# Side-chain preferences of a nanobody against a bacterial SH3 domain-containing protein

Target, a bacterial SH3 domain-containing protein: MSRYALLGLGVAASVLVAQAMPATAQRTGRCIVSDPTGTRLNVRNAPQGDVIGRLRNGTEVRIIDTARDHKGQPWAYVGYWRGGRIGWVFREFISCY

Starting nanobody (VHH): QVQLQESGGGLVQPGGSLRLSCAASGLISSINKMSWYRQAPGKERELVATTLSYSDFTQYADSVKGRFTISRDNAKNTVSLQMNSLKPEDTAVYYCNLIQVVNHRGYRYWGQGTQVTVSS

Here is the predicted structure of the unmutated complex.
């Protein structure tokens, strides 16, 4: 999780171990809507909240935040891949590269 | 109860072809999504291709478009991945993934993986 903040010389050199690139640095962050129900994916104002919109399968999105609902199902707060925020969707109904 | 069994991996030369198969056994909902993921050493698992049970929807990672084709046989609950024009960068363990919808809830299952090695 930690981002490297390179502050120049003088950081205690003993903490600069050979860094394996964090696995997440290789991901594009790009995801795609792939709802298996055959309908558009519902977008909600909260996990299990009110439907506020729908996304077509194939829409490119990014995950901004995650949460679980009271049944333990994972949800993602998404935005358009190169655009603004959208809302909460079932995490399992998007697929990330 | 639900099990996924991959097959078809192996060693192949650059430019060669392989066909992966994944059979889902157990009680499988008619509303499902089957996907191939892969994981190369030192990298995160990444989506390769996905397909839905009752739709023509398919999607591919940019790095495999035009070379790989996902297909499914709903009667057998089997998904296949035809991999053509293989490159060393395609070397990875390939995993089958099933998401099925039962009572408005998604359930995710993974296979054990099959190794694909592309080496001259």
């Amino acid at each position: 999780m930690s981002r490297y903040a390179l502050l120049g010389l003088g950081v205690a050199a003993s903490v600069l171990v050979a860094q394996a690139m964090p696995a997440t640095a290789q991901r594009t962050g790009r995801c795609i809507v792939s709802d298996p129900t055959g309908t558009r994916l519902n977008v909600r104002n909260a996990p299990q909240g009110d439907v506020i919109g729908r996304l077509r399968n194939g829409t490119e999105v990014r995950i901004i935040d995650t949460a679980r609902d009271h049944k333990g199902q994972p949800w993602a707060y998404v935005g358009y891949w190169r655009g603004g925020r959208i809302g909460w969707v079932f995490r399992e109904f998007i697929s990330c590269y | 109860q639900v099990q996924l069994q991959e097959s078809g991996g192996g060693l192949v030369q650059p430019g060669g072809s392989l066909r992966l198969s994944c059979a889902a056994s157990g009680l499988i909902s008619s509303i499902n999504k089957m996907s191939w993921y892969r994981q190369a050493p030192g990298k995160e698992r990444e989506l390769v291709a996905t397909t839905l049970s009752y739709s023509d929807f398919t999607q591919y990672a940019d790095s495999v478009k035009g070379r790989f084709t996902i297909s499914r046989d709903n009667a057998k609950n089997t998904v296949s991945l035809q991999m053509n024009s293989l490159k060393p960068e395609d070397t990875a363990v390939y995993y089958c993934n099933l998401i099925q919808v039962v009572n408005h809830r998604g359930y995710r299952y993974w296979g054990q993986g099959t190794q694909v090695t592309v080496s001259s």

The site on the target combines strand residues, including Arg30, Ile32, Gln73, Phe90 and Ile94 through Tyr97, with loop residues, notably Ser34 through Gly38, Asn57 and Arg91 through Phe93. The nanobody approaches it with all three complementarity-determining regions (CDRs) and part of its framework. Numbering runs sequentially along each chain and follows no antibody scheme.

All structures and outcomes described here are computed predictions, and none is a laboratory measurement. Each variant is built from and compared with the parent, meaning the best design up to that point.

## The CDR loops around target Ser34 and Glu92

The first variant changes binder arginine 108 to leucine, and predicted binding is essentially unchanged. In the parent, this CDR3 arginine forms a salt bridge with target Glu92, whereas leucine only grazes the glutamate. The ion pair therefore seems to contribute little, as is often the case when water competes for both charges. The starting design remains the parent.

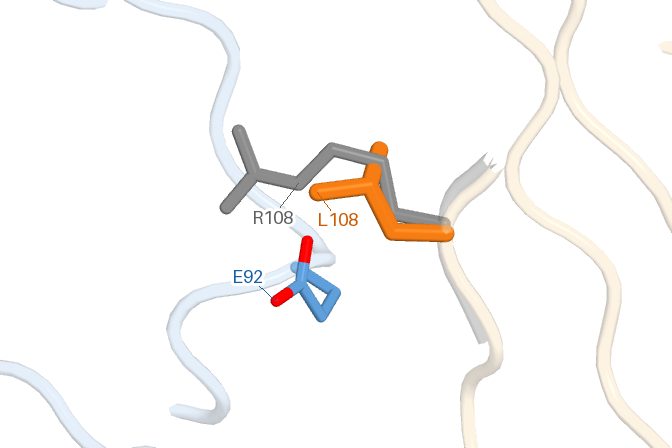
Binder arginine 108 to leucine beside target Glu92, with the old binder laid onto the new pose; in the close-ups the old side chain is gray, the new one orange and target residues blue. Throughout, dashed lines are the polar contacts of just the one model drawn; the description keeps to bonds found in a majority of the models.

Combining binder lysine 33 to serine, leucine 52 to serine and histidine 104 to arginine makes the modelled interaction much weaker. No reliable binding arrangement emerges, so only the parent's contacts can be examined. There, Lys33 in CDR1 hydrogen bonds to target Ser34 and Ser95 and to the backbone of Ser34 and Glu92. Leu52 in CDR2 rests against target Asp35 and Pro36, while His104 has no consistent partner. The short serines probably cannot span these distances, but this variant does not separate the three replacements, and none is kept.

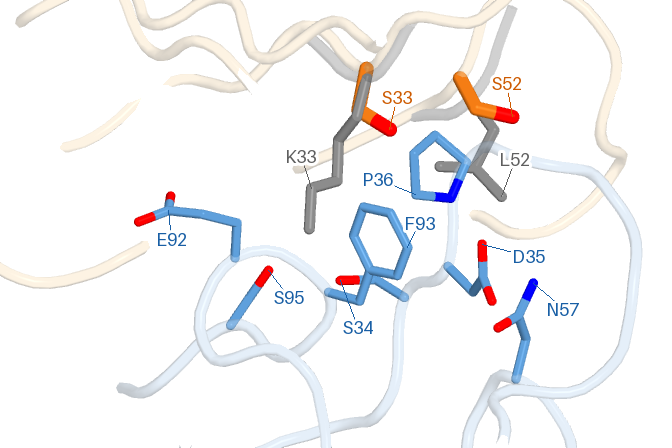
Binder lysine 33 to serine and leucine 52 to serine, laid onto the parent's pose near target Ser34, Asp35, Pro36, Glu92 and Ser95.

A variant carrying binder phenylalanine 57 to arginine, isoleucine 99 to lysine and arginine 105 to asparagine is predicted to bind much worse. Its position on the target is again uncertain. In the parent, Phe57 lies over target Ser34, Asn57 and Gly58, and Ile99 touches target Glu92. Arg105 hydrogen bonds to the backbone of target Lys71 and leans on Gln73. Two nonpolar side chains become charged while a long polar one is shortened, and any of these changes could be responsible. The set is discarded.

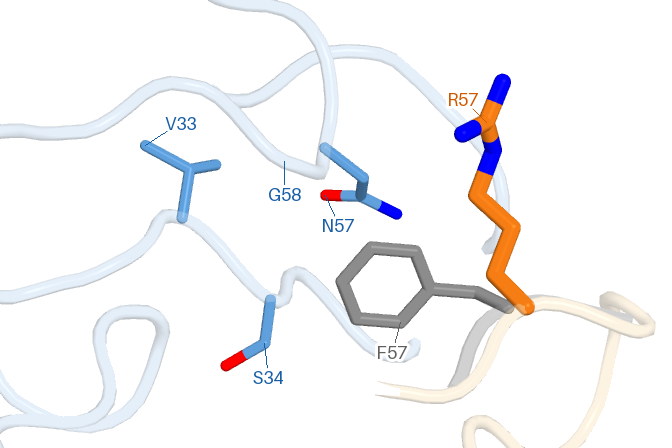
Binder phenylalanine 57 to arginine, laid onto the parent's pose near target Val33, Ser34, Asn57 and Gly58.

Changing binder asparagine 32 to isoleucine leaves the design far behind in the prediction. The parent's asparagine only brushes target Pro36, yet the variant cannot be placed with confidence. So light a contact does not explain the loss. One possibility is that asparagine supports a CDR1 conformation that the branched, nonpolar isoleucine disfavors, which would affect the neighboring Lys33. Asparagine stays.

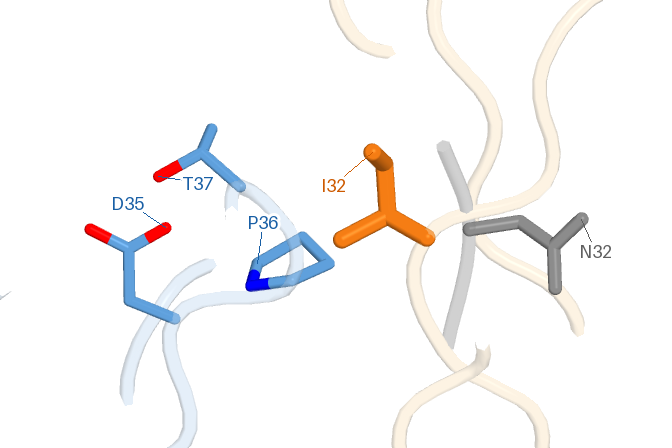
Binder asparagine 32 to isoleucine, laid onto the parent's pose near target Asp35, Pro36 and Thr37.

With binder lysine 33 to serine as the sole replacement, the design is predicted to bind much worse. The model finds no dependable complex, so this change would have been enough to account for the earlier three-replacement variant that contained it. Lysine places a charged amino group, able to donate several hydrogen bonds, among the oxygens of target Ser34, Glu92 and Ser95. Serine is also polar, but it presumably lacks the reach to link these separate stretches of the target. The parent keeps its lysine.

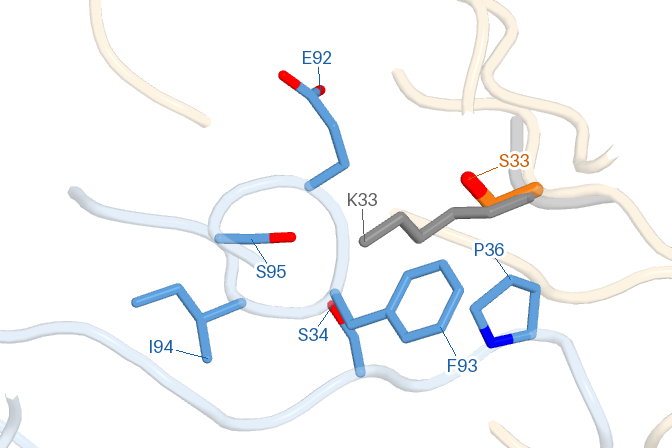
Binder lysine 33 to serine, laid onto the parent's pose near target Ser34, Pro36, Glu92 and Ser95.

## CDR2 and the neighboring loops

Binder threonine 50 to phenylalanine makes the modelled interaction much stronger. The threonine makes no lasting contact with the target, whereas the phenylalanine ring settles against target Ile32, Ser34 and Ser95. It appears to fill space that the smaller residue leaves empty, burying nonpolar surface beside the serines that Lys33 engages. Binder Lys33 gives up its contact with target Pro36, and binder Phe57 its contact with Ser34, but the gain evidently outweighs these losses. This variant becomes the parent.

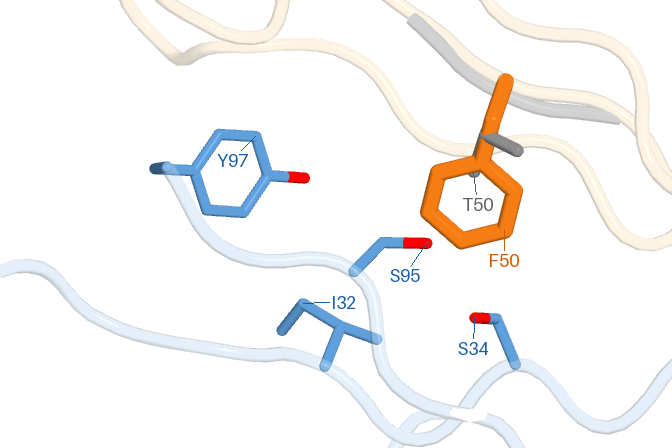
Binder threonine 50 to phenylalanine, with target Ile32, Ser34, Ser95 and Tyr97.

Together, binder leucine 52 to glycine, arginine 105 to leucine and arginine 108 to glutamine come out behind in the prediction. Glycine loses the leucine's packing against target Ser34 and Pro36. Leu105 still meets target Gln73 but cannot make the arginine's hydrogen bond to the Lys71 backbone. Gln108 gives up the salt bridge with target Glu92, although it also removes a positive charge from the vicinity of target Arg91. The binder shifts on the target, and its Phe57 regains contact with Ser34. The lost packing at position 52 is a plausible cause but is not isolated, and all three replacements are dropped.

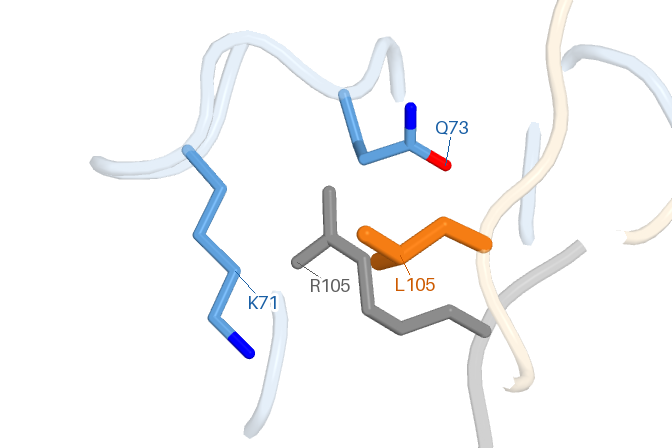
Binder arginine 105 to leucine, with target Lys71 and Gln73.

When binder lysine 33 goes to methionine, the predicted interaction becomes much weaker. Methionine approaches lysine in length and flexibility, but it has no amino group to donate hydrogen bonds to target Ser34, Glu92 and Ser95, and the complex is no longer modelled reliably. Read alongside the serine result, this suggests that the position needs both length and a charged, hydrogen-bonding tip. Lysine is retained.

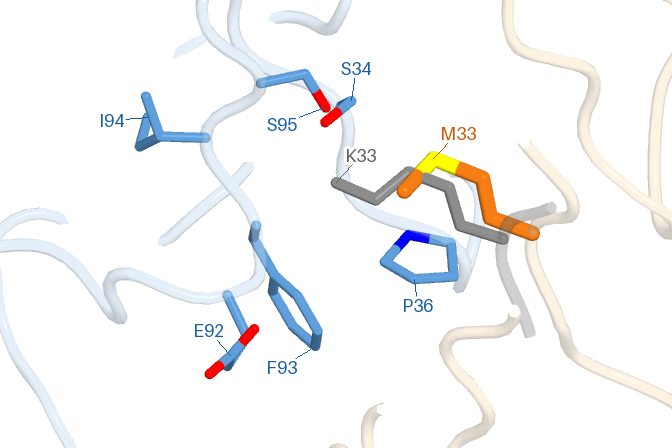
Binder lysine 33 to methionine, with target Ser34, Pro36, Glu92 and Ser95.

The variant with binder glycine 106 to arginine is predicted to bind worse. Locally, the arginine does a great deal. It preserves the glycine's backbone hydrogen bond to target Gln73, adds hydrogen bonds to Gln73 and the Pro74 backbone, forms a salt bridge with Glu92 and lies against Phe90 and Phe93. Elsewhere, binder Asn32 and Phe57 gain contacts, but binder Ile31 parts from target Pro36 and Thr37, and Lys33 loses its bond to the Ser34 backbone. Accommodating a side chain here may disturb the fit of the other loops. Glycine stays.

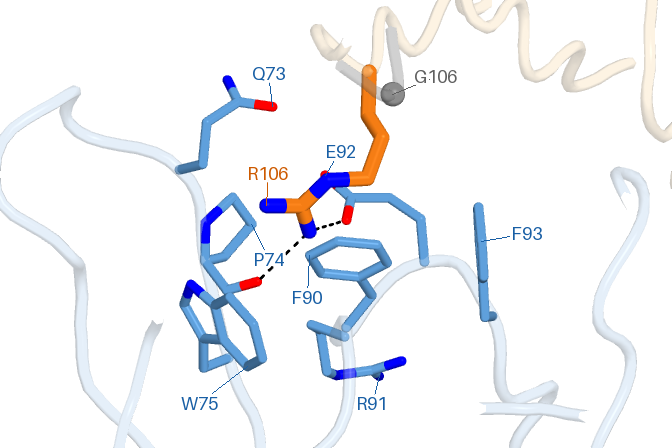
Binder glycine 106 to arginine, with target Gln73, Pro74, Phe90, Glu92 and Phe93.

Replacing binder tyrosine 54 with isoleucine puts the design ahead in the prediction. The tyrosine merely skims target Pro36, while isoleucine sits against Thr37, and binder Val101 in CDR3 gains a contact with Pro36. A compact, branched side chain seems to suit this target loop better than a long aromatic one, perhaps letting the binder close more snugly around it. The new parent carries both Phe50 and Ile54.

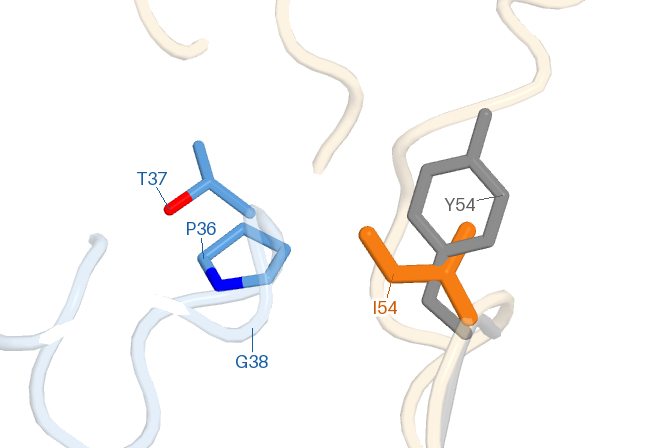
Binder tyrosine 54 to isoleucine, with target Pro36, Thr37 and Gly38.

## CDR3 and the CDR2 flank

Binder isoleucine 99 to lysine is predicted to bind much worse than this parent. Isoleucine lies against target Glu92, so a lysine might seem to offer a salt bridge, but the variant yields no trustworthy complex. The position probably calls for nonpolar packing, and a second positive charge in the region occupied by binder Lys33 may be poorly tolerated. The same replacement could also account for the earlier variant that combined it with changes at 57 and 105. Isoleucine remains.

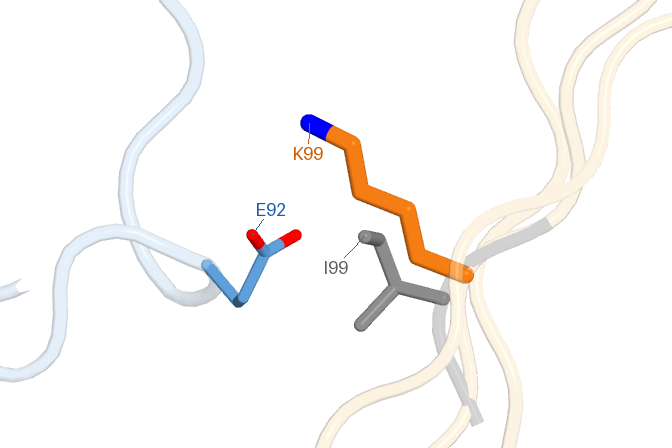
Binder isoleucine 99 to lysine, with target Glu92.

Binder isoleucine 31 to glutamine, phenylalanine 57 to tyrosine and arginine 105 to threonine, made together, leave the modelled interaction about as strong as before. Gln31 trades packing against target Pro36 for a hydrogen bond to the Thr37 backbone. Tyr57 keeps the contact with target Gly58 but loses Ile32, Ser34 and Asn57. Thr105 gives up the arginine's hydrogen bonds to target Lys71 and Gln73. These positions appear fairly tolerant, although gains and losses could be cancelling. The parent is unchanged.

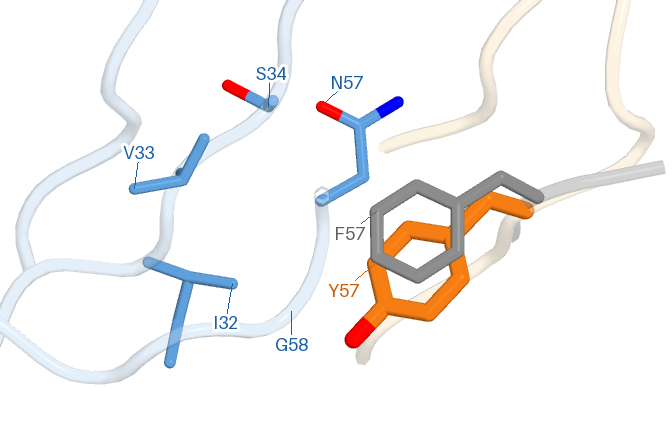
Binder phenylalanine 57 to tyrosine, with target Ile32, Ser34, Asn57 and Gly58.

With binder glutamine 59 to asparagine, the design comes out level in the prediction. Glutamine makes only glancing contact with target Ile32 and Tyr97. The shorter asparagine fits against both and hydrogen bonds to Tyr97. The closer fit brings no clear benefit, possibly because the new bond displaces one to water, and the replacement is not adopted here.

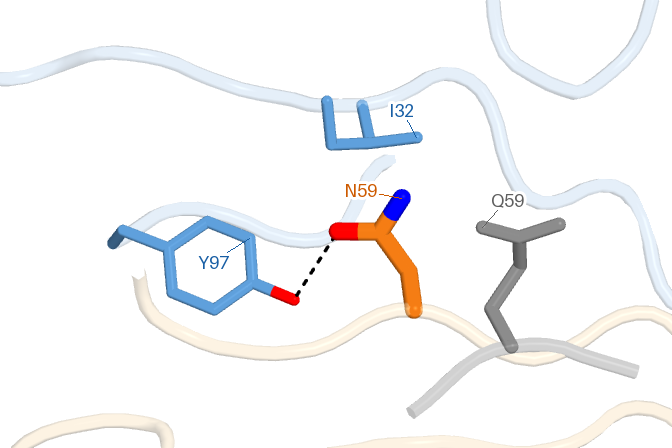
Binder glutamine 59 to asparagine, with target Ile32 and Tyr97.

Changing binder glycine 106 to leucine makes the modelled interaction much weaker. In the current parent, glycine lies at the edge of contact with target Gln73, Glu92 and Phe93. Leucine presses against Glu92 and Phe93, but binder Ile99 loses Glu92, and binder Val101 loses both Pro36 and Phe93. As with arginine, the added side chain seems to make its contacts at the expense of its neighbors. It is not kept.

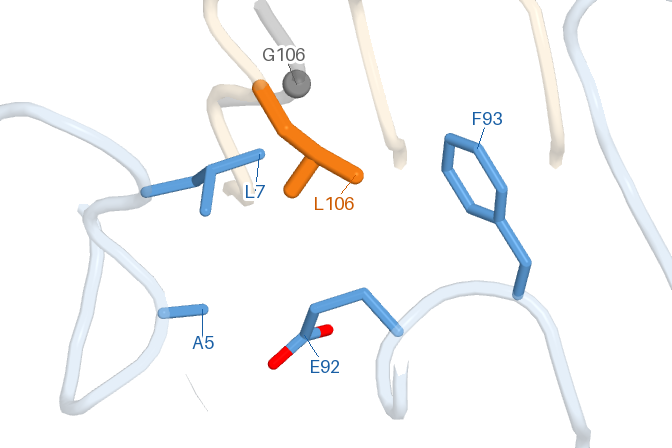
Binder glycine 106 to leucine near target Glu92 and Phe93, with the old binder laid onto the new pose.

Binder histidine 104 to isoleucine has no appreciable effect on predicted binding. Both side chains only just reach target Phe90, and a new contact between binder Lys33 and target Pro36 makes no evident difference. Position 104 seems too peripheral for a more hydrophobic residue to help, so the parent stands.

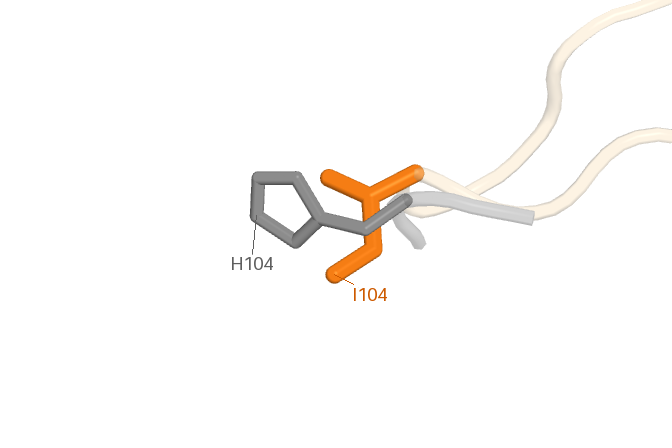
Binder histidine 104 to isoleucine, with no target residue close enough to be drawn.

The variant bearing binder glycine 106 to aspartate falls far behind in the prediction. Aspartate hydrogen bonds to target Gln73 and contacts Glu92 and Phe93, but it brings a negative charge close to that of Glu92. Binder Val101 again loses target Pro36, and Lys33 loses its bond to the Ser34 backbone. Repulsion may add to the cost, yet positive, nonpolar and negative side chains all do worse than glycine. The common cause is probably limited room or a backbone shape that favors glycine, which is retained.

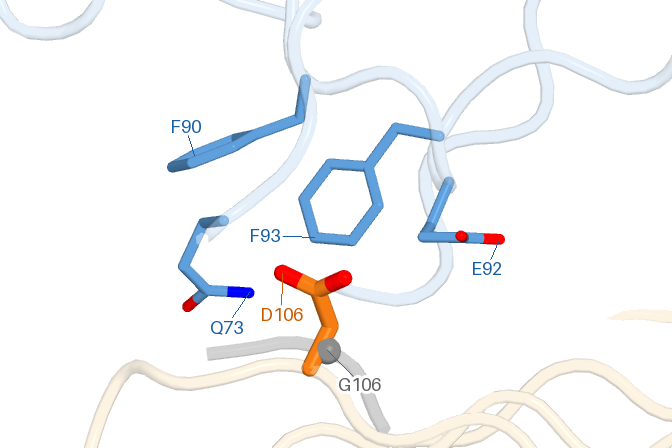
Binder glycine 106 to aspartate near target Gln73, Phe90, Glu92 and Phe93, with the old binder laid onto the new pose.

## The face toward target Ile32, Ser95 and Tyr97

Binder phenylalanine 50 to serine is predicted to bind much worse. In this parent the ring covers target Ser34 and Ser95, whereas serine scarcely reaches Ser95. New contacts appear from binder Glu44 to target Arg27, Leu52 to Asp35 and Gln59 to the Ser95 backbone, but they do not compensate. Serine and the original threonine both fare far worse than phenylalanine, which supports the inference that this space needs a bulky side chain. Phe50 stays.

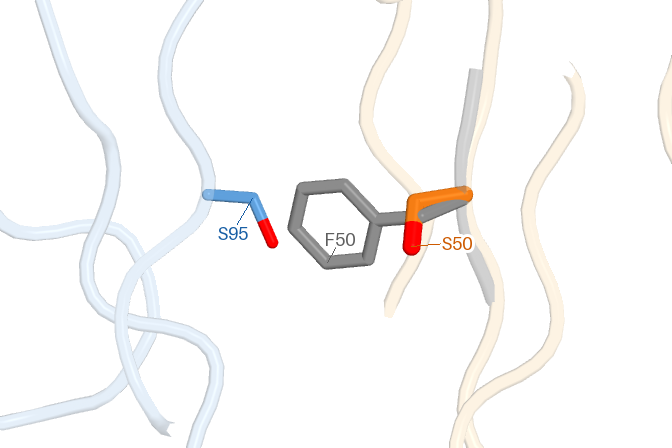
Binder phenylalanine 50 to serine beside target Ser95, with the old binder laid onto the new pose.

A variant combining binder glutamine 59 to asparagine, histidine 104 to arginine and tyrosine 107 to arginine is predicted to bind better. Asn59 again fits against target Ile32 and Tyr97 and hydrogen bonds to the tyrosine. Arg104 and Arg107 only graze target Phe90 and Glu92, respectively, like the residues they replace, and binder Lys33 loses its bond to the Ser34 backbone. Since Asn59 alone is neutral on the same parent, the gain likely involves one or both arginines, perhaps together with the asparagine. The contacts do not show how. All three replacements are carried forward.

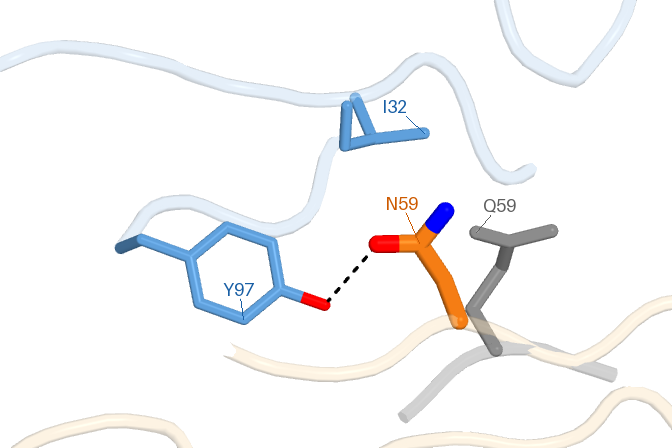
Binder glutamine 59 to asparagine, with target Ile32 and Tyr97.

## The resulting interface

That last variant is the best design overall. It differs from the starting nanobody by Phe50, Ile54, Asn59, Arg104 and Arg107, has a confidently modelled interface and is predicted to bind much better.

Final nanobody: QVQLQESGGGLVQPGGSLRLSCAASGLISSINKMSWYRQAPGKERELVAFTLSISDFTNYADSVKGRFTISRDNAKNTVSLQMNSLKPEDTAVYYCNLIQVVNRRGRRYWGQGTQVTVSS

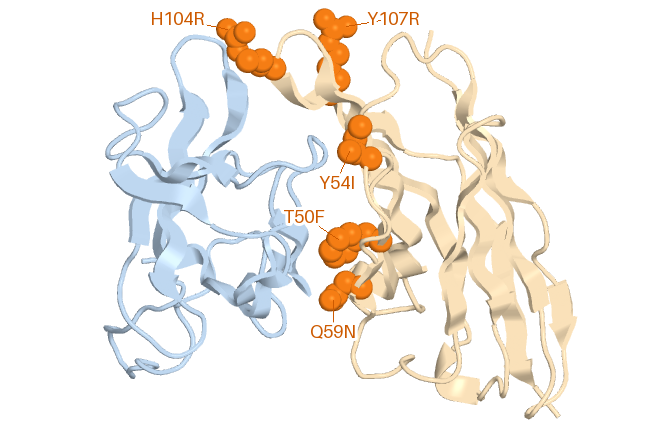
The whole final complex, with the target in pale blue, the binder in pale orange and the side chains that differ from the start as orange spheres.

The predictions favor an interface built on binder Lys33 and Phe50. Position 33 needs a long, positively charged donor that reaches target Ser34, Ser95 and the Glu92 backbone, and position 50 needs a large ring against target Ile32, Ser34 and Ser95. Around them, the preferred side chains are compact and nonpolar: Ile54 against target Thr37 and Gly38, Ile99 against Glu92, and probably Leu52 and Val101 near Pro36. Asn32 and Gly106 are best preserved despite their light contacts.

In the framework, binder Leu47, Tyr60 and Ala61 meet the target strand ending at Tyr97, while Glu44 and Asp62 pair with target Arg27 and Arg30, although no variant tests these contacts. Binder positions 31, 57, 59, 104, 105 and 108 show some latitude, and the arginines at 104 and 107 are supported only as a set with Asn59.

The predictions argue against a short or uncharged residue at binder position 33, a small polar one at 50, isoleucine at 32, lysine at 99 and any added side chain at 106. For this target they favor filling the space beside Ser34 and Ser95 while leaving the CDR loops their existing fit, even where a larger residue would offer more local contacts.